Substitutions in a minibinder against a bacterial thioesterase

Target, a bacterial thioesterase: MRHEVTGADTAIALGSGDVPVLGTPRLIAWLEAATVEAAAELLQAGETSVGTAIEVQHRAPTAVGGSVEVNVTERERDGKRLEFTVEAVDQDGTVVGAGRITRAAVDRERFVASLS

Starting minibinder: GLTFEEGIDKGAIFFSAAFAELSKLFQVGARFRLSAVPVERNGEVSVEPEFELSNSPNYEEFKRLFDKMASEFRAKLAS

Folding the sequences together gives this model.
Amino acid sequence: MRHEVTGADTAIALGSGDVPVLGTPRLIAWLEAATVEAAAELLQAGETSVGTAIEVQHRAPTAVGGSVEVNVTERERDGKRLEFTVEAVDQDGTVVGAGRITRAAVDRERFVASLS
Amino acid sequence: GLTFEEGIDKGAIFFSAAFAELSKLFQVGARFRLSAVPVERNGEVSVEPEFELSNSPNYEEFKRLFDKMASEFRAKLAS
């Protein structure tokens, strides 16, 4: 998934810093969203996926007007555990973010009921 | 005792809440790990939240907030 960095995506706009570059919270949100999509092919009927662990590094800044491509480079399922290797690459080919995200496959109705 | 499915559900709820609060402290250059995954040992299921944060000036604030949230979570699991 390719994302353009806008003013709304900056550290300033998100309250995570005082420079006009891609905010780390937004980069991580883009990485997590990619795992939601990648998980879909690993899910059985009636299941959804929920995040349970993350390990990521935001390695380099990206200015407004730059672009970031977010990729899931590996995915696997082991029982209920879903594992993803993720990376974010800017327009120059620099890896600006990388890591692993863990999701769990859960019964949708059971999980939603557990929220109350 | 906690079932493995209850461990997943409770861990995911903790992860979502903790991530939303802790991500406000991230800066470029930081390496961040947050985990609330159930484990089964000797027939018992537990969820022990963990975090790591390196290369960040906000480590002490992050640790204080995480420790508070994790302590509250552990207390709820024990009840």

Every structure and outcome here comes from computational prediction, and none has been confirmed by experiment.

1. Q: What do I8V, F26Y and F32R do to the starting design, our first template? A: They bring a large predicted loss. Binder residue 26 leaves target T24 and I28 for S16, while V8, like I8, only grazes the target. R32 keeps its backbone hydrogen bond to target V56 but trades I54 for T24, and the binder loses backbone bonds to T24 and H58. A charge may be unwelcome beside hydrophobic I54, though this round cannot single it out.

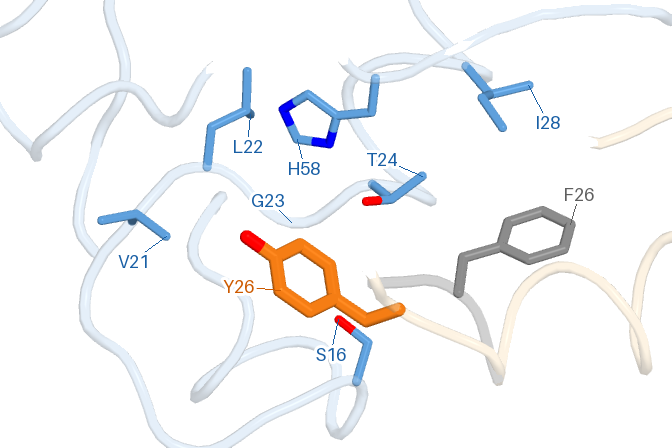
F26Y near target S16, T24 and I28, with the old side chain gray, the new one orange and target residues blue. The close-ups each come from a single predicted structure, whose polar contacts are dashed; the text goes by what most predictions agree on, which may be fewer bonds.

2. Q: How does the binder fare with E5L, I13A and A36E? A: The set is predicted to be strongly deleterious. In the template, E5 on the first helix forms a salt bridge with target R110, I13 rests against target F111 and L115, and loop residue A36 bonds to target T52 through the backbone. The variant cannot be placed reliably, so the missing charge and reduced hydrophobic bulk are only plausible causes.

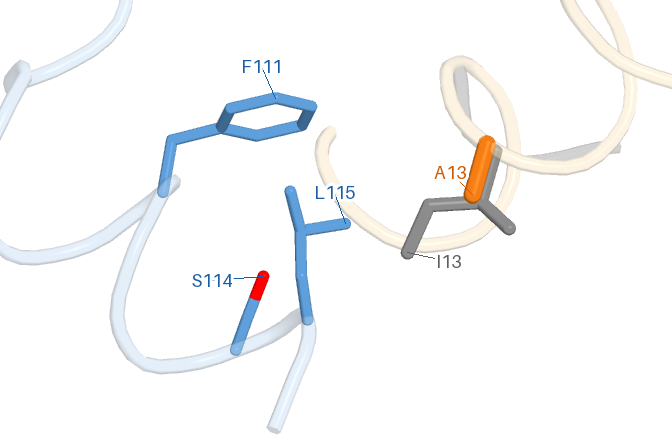
I13A beside target F111, S114 and L115.

3. Q: What about D9E, A12L and F26Y? A: The predicted loss is large. Binder residue 9 stays acidic but gives up its salt bridge to target R110 and its contact with F111, touching L115 instead. Binder residues 12 and 13 also lose F111, while Y26 exchanges target I28 for a hydrogen bond to the H58 backbone. The longer side chains may unseat the helix.

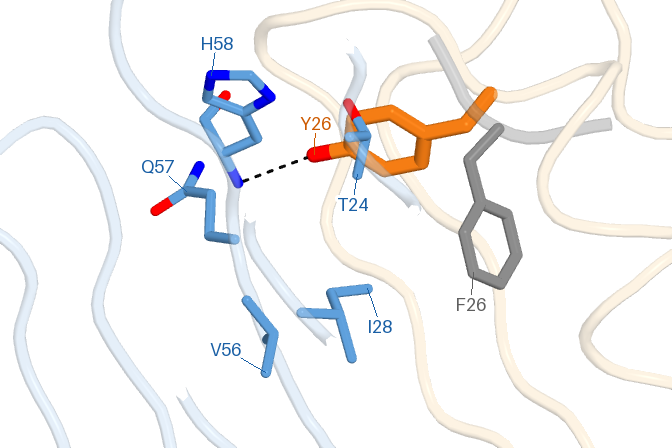
F26Y among target T24, I28 and H58.

4. Q: What follows from E5D, F15T and S35T? A: A predicted loss. Binder D5 preserves the salt bridge to target R110, and T35, on the first strand, meets target A53. On the helix, however, F15 lies across target G51, T52, A53 and I54, whereas T15 reaches only T52. Losing the ring's broad coverage is the likeliest cost, despite a new hydrogen bond to that residue's backbone.

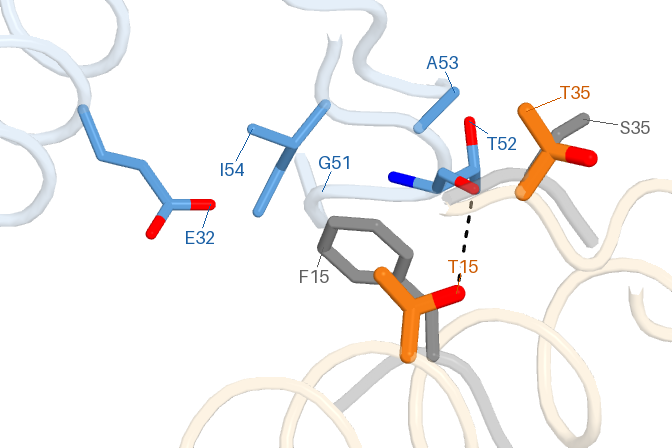
F15T and S35T along target G51 to I54.

5. Q: Does R31T alone make a difference? A: It is predicted to be neutral, and the template stays. From the binder's first strand, R31 lies against target E55 and Q57 and forms a salt bridge with E55. Threonine hardly reaches either, though binder S35 picks up target A53. The salt bridge seems dispensable, as charge pairs competing with water often are.

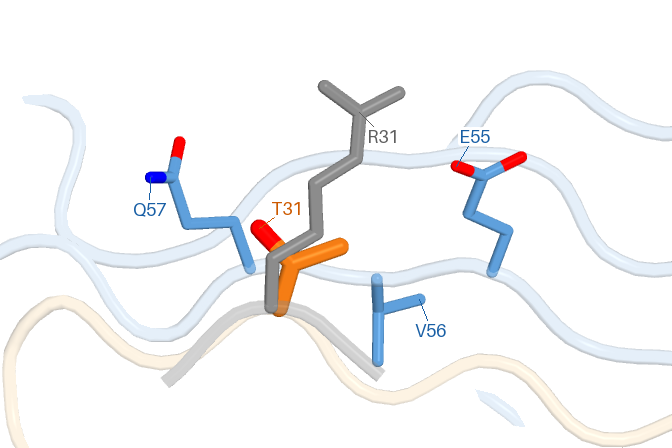
R31T opposite target E55, V56 and Q57.

6. Q: And R33W, two residues along? A: The prediction is essentially unchanged. Tryptophan leans on target E55 just as arginine does, which suggests that this contact does not need a positive charge. The substitution is not kept.

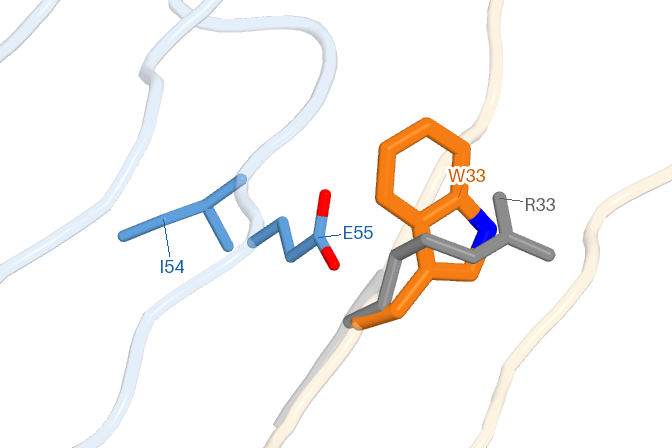
R33W next to target I54 and E55.

7. Q: What happens with S23V, G29K and R31N? A: Together they produce a large predicted loss. Binder G29 pairs its backbone with target H58; K29 loses that bond and lies against target R59. The binder shifts, and its V28 comes away from target H58 and A60. N31 still touches target Q57 and residue 23 stays peripheral, so suspicion falls mainly on replacing the glycine.

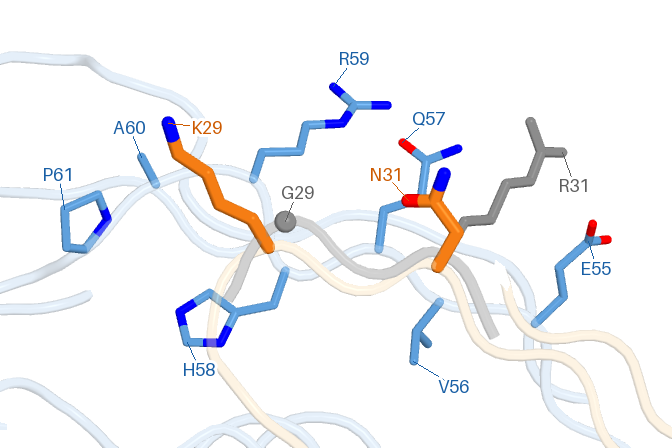
R31N and G29K along target E55 to P61.

8. Q: How do G29L, R33Y and V37L compare with the template? A: They are predicted to be strongly deleterious. The original binder residues meet target H58, E55 and T52, respectively, but the variant's placement is too uncertain for new contacts to be read. Removing G29 is a feature shared with the previous round, although its part is not isolated here.

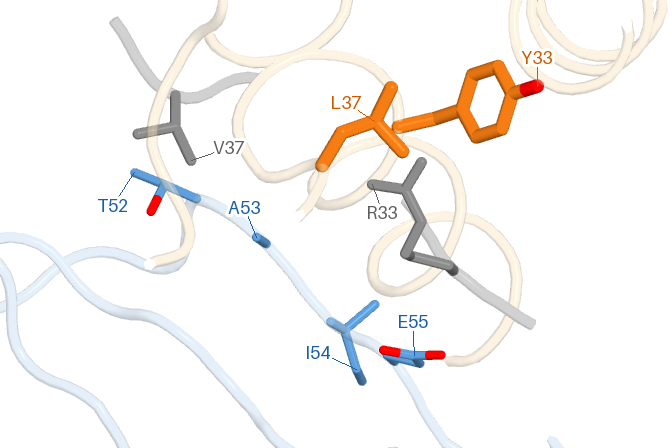
V37L and R33Y near target T52 to E55, with the variant laid onto the template's pose.

9. Q: What is the effect of I13Q, F15Y and R33N? A: The combination is predicted to be neutral and is set aside. Binder Y15 covers the same target stretch as F15 and adds a hydrogen bond to target E32. Q13 loses target F111 but keeps L115 and bonds to S114, while N33 still meets target E55. Preserving an aromatic ring at 15 may explain the tolerance; the extra hydrogen bonds bring no net advantage.

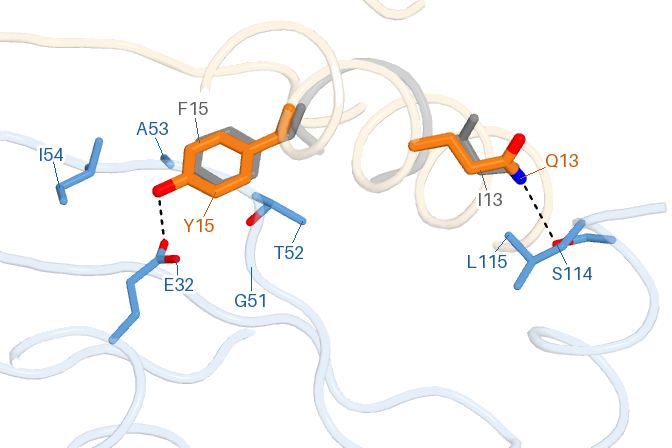
F15Y and I13Q with target E32, G51 to I54, S114 and L115.

10. Q: What does G29N do on its own? A: It is predicted to be deleterious. The backbone bond to target H58 disappears, asparagine merely brushes H58 and R59, and binder V28 loses target P61. Glycine can adopt backbone shapes that other residues find difficult, and a need for that freedom would fit the lysine and leucine variants too.

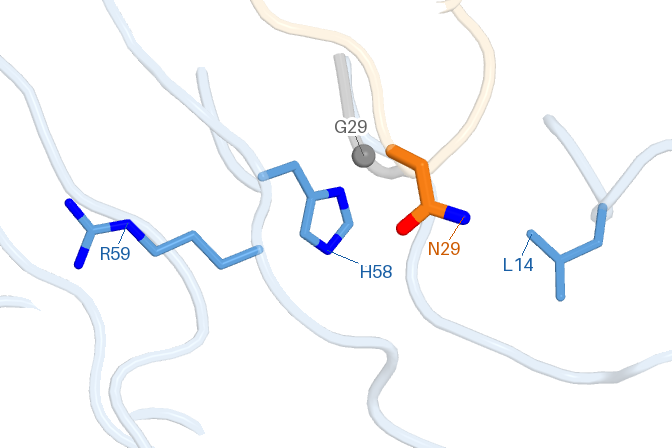
G29N beside target L14, H58 and R59.

11. Q: How does F32L turn out? A: It gives a predicted gain and becomes the new template. Like phenylalanine, leucine on this binder strand sits against target I54 and keeps the backbone bond to V56, so the contacts do not explain the difference. A smaller hydrophobic side chain may simply fit more comfortably.

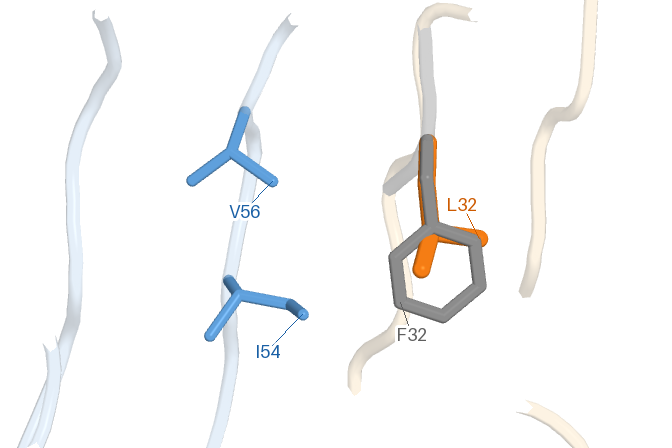
F32L against target I54 and V56.

12. Q: What comes of V37F? A: Neither a gain nor a loss is predicted. In the loop after the binder's first strand, valine touches target T52, and phenylalanine extends to R81 and T102 as well. The added reach apparently counts for little, and V37 stays.

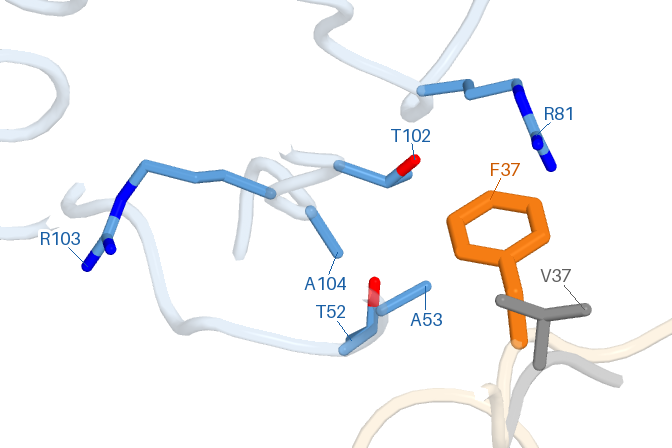
V37F near target T52, R81 and T102.

13. Q: Does K24M change the picture? A: This substitution is predicted to be neutral, so K24 remains. From the binder helix, lysine skims target G15, S16 and P25, while methionine settles against G15. The position may be too peripheral for that contact to matter.

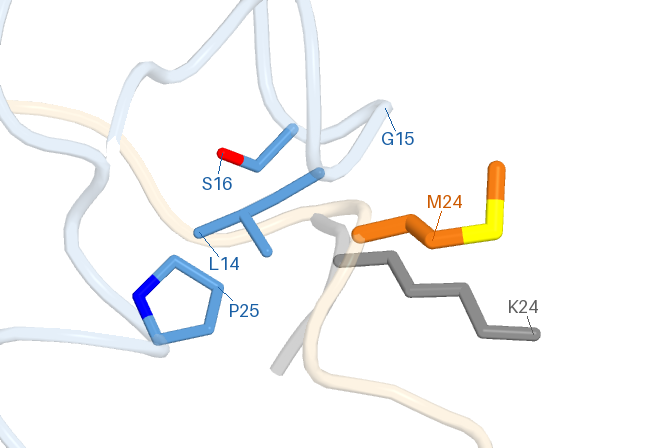
K24M near target G15, S16 and P25.

14. Q: Where do I8V, F19V and S35Y leave the design? A: About level in the prediction, with the template unchanged. The smaller binder residues draw back, V8 from target A104 and V19 from target I28 and I54. Meanwhile Y35 meets target A53, and binder F26 gains a backbone bond to target T24. These changes may offset one another.

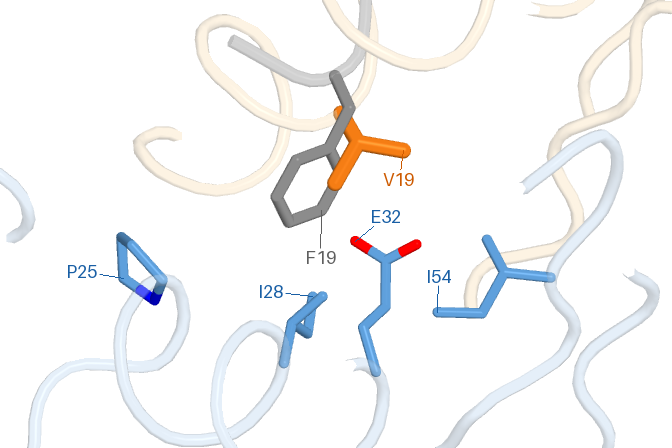
F19V facing target I28, E32 and I54.

15. Q: What about F15I, S23W and S35F? A: A large predicted loss results. Binder I15 retains only target T52 from the stretch that F15 covers, and binder F19 and L32 both lose target I54. New contacts from W23 to target L14 and from F35 to target A53 do not compensate. As in round 4, the missing ring at 15 is a likely cause, though added bulk elsewhere could contribute.

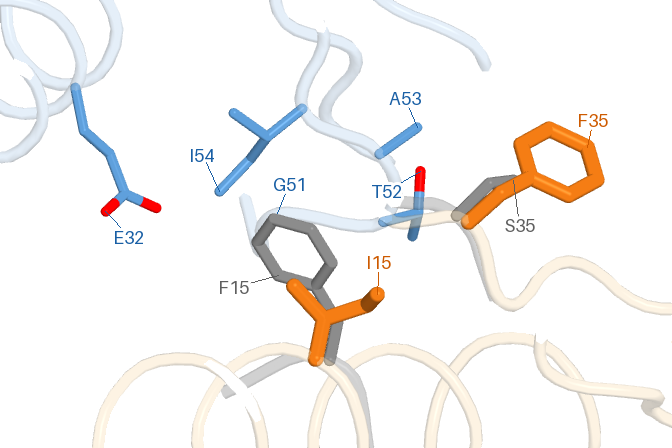
F15I and S35F with target E32 and G51 to I54.

16. Q: What do F19L, R31T and S54K do together? A: They are predicted to be beneficial, and all three enter the template. On the binder helix, L19 keeps target I28 and exchanges I54 for E32. T31 replaces the salt bridge to target E55 with a hydrogen bond to Q57. Binder residue 54 has no consistent target contact in either form. R31T was neutral on the earlier template, which hints at a role for leucine without establishing it.

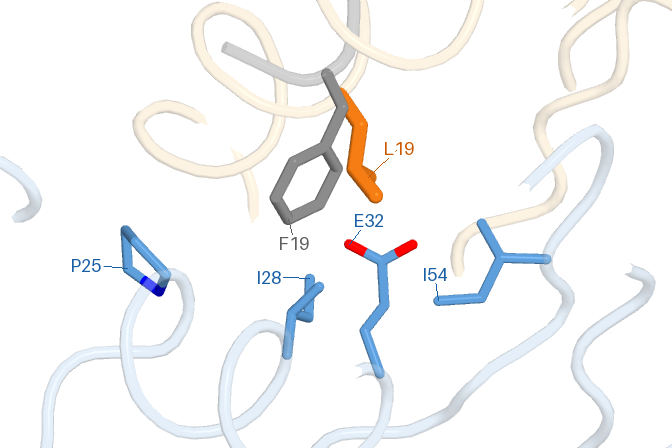
F19L facing target I28, E32 and I54.

17. Q: How do F26V, A30S and T31S fare? A: The trio earns a predicted gain and is carried forward. Binder V26 retains the contact and backbone bond with target T24 while shedding I28, V56 and Q57. S30 preserves the backbone pairing with target H58, and S31 touches Q57 without threonine's hydrogen bond. These sparser contacts offer no clear explanation, though a compact residue at 26 might let the loop sit more easily.

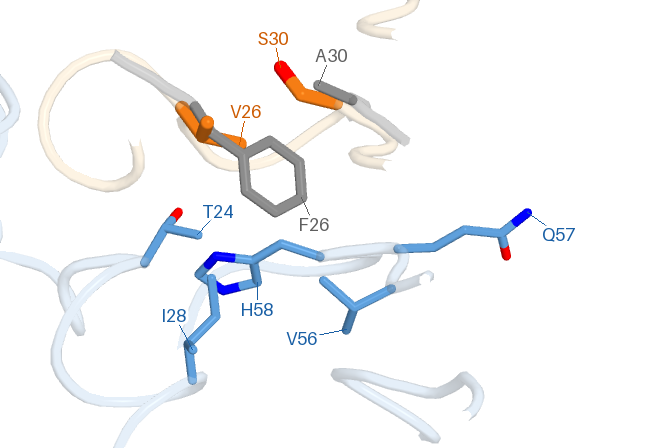
F26V and A30S among target T24, I28, Q57 and H58.

18. Q: What does L34P do within the binder's first strand? A: It causes a predicted loss, and L34 is retained. Proline keeps a backbone bond to target I54 and also presses against it, but the distant salt bridge from binder E5 to target R110 disappears. Proline restricts the backbone and lacks an amide hydrogen, so it may strain the strand pairing.

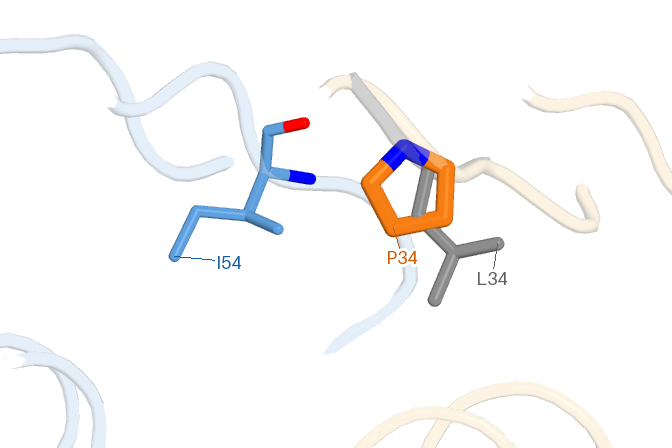
L34P beside target I54.

The best design overall is the round 17 variant, a large predicted gain over the start. It carries F19L, F26V, A30S, R31S, F32L and S54K.

Its sequence: GLTFEEGIDKGAIFFSAALAELSKLVQVGSSLRLSAVPVERNGEVSVEPEFELKNSPNYEEFKRLFDKMASEFRAKLAS

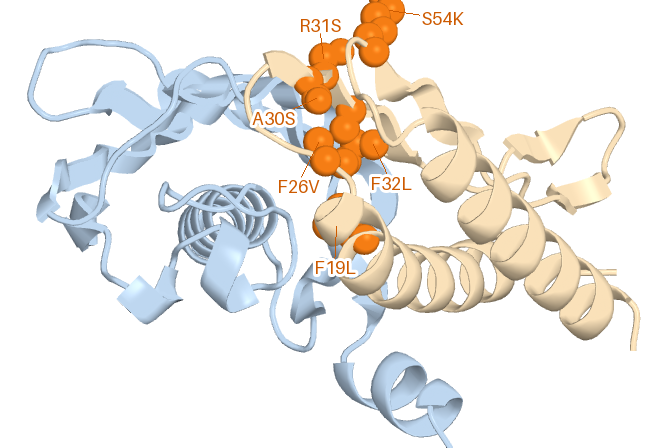
The final complex, with the target pale blue, the binder pale orange and side chains that differ from the start as orange spheres.

So what does this target want from a binder? The predictions favor a strand that pairs with the target's backbone. In the confidently modelled final interface, binder G29 and S30 bond to target H58, L32 to target V56, L34 to target I54, and A36 to target T52. Glycine is preferred at 29, and leucine over phenylalanine at 32. Positions 31 and 33 are more permissive, and neither needs a positive charge to face target E55.

On the helix, the favored pattern has acidic residues at binder positions 5 and 9 for target R110, A12 and I13 against the target's hydrophobic V50, F111 and L115 patch, and an aromatic ring at 15 across target G51 to I54. Binder L19 covers target I28, while the loop's V26 meets target T24 and V28 meets target H58, A60 and P61. These preferences are less certain, since they rest on modelled contacts and grouped substitutions.

The predictions argue against replacing binder G29 or putting proline at 34. More tentatively, they disfavor removing the ring at 15, placing tyrosine at 26 or arginine at 32, and pulling the helix away from target R110 and F111. They appear to reward side chains that leave the backbone pairing comfortable more than those that simply add contacts.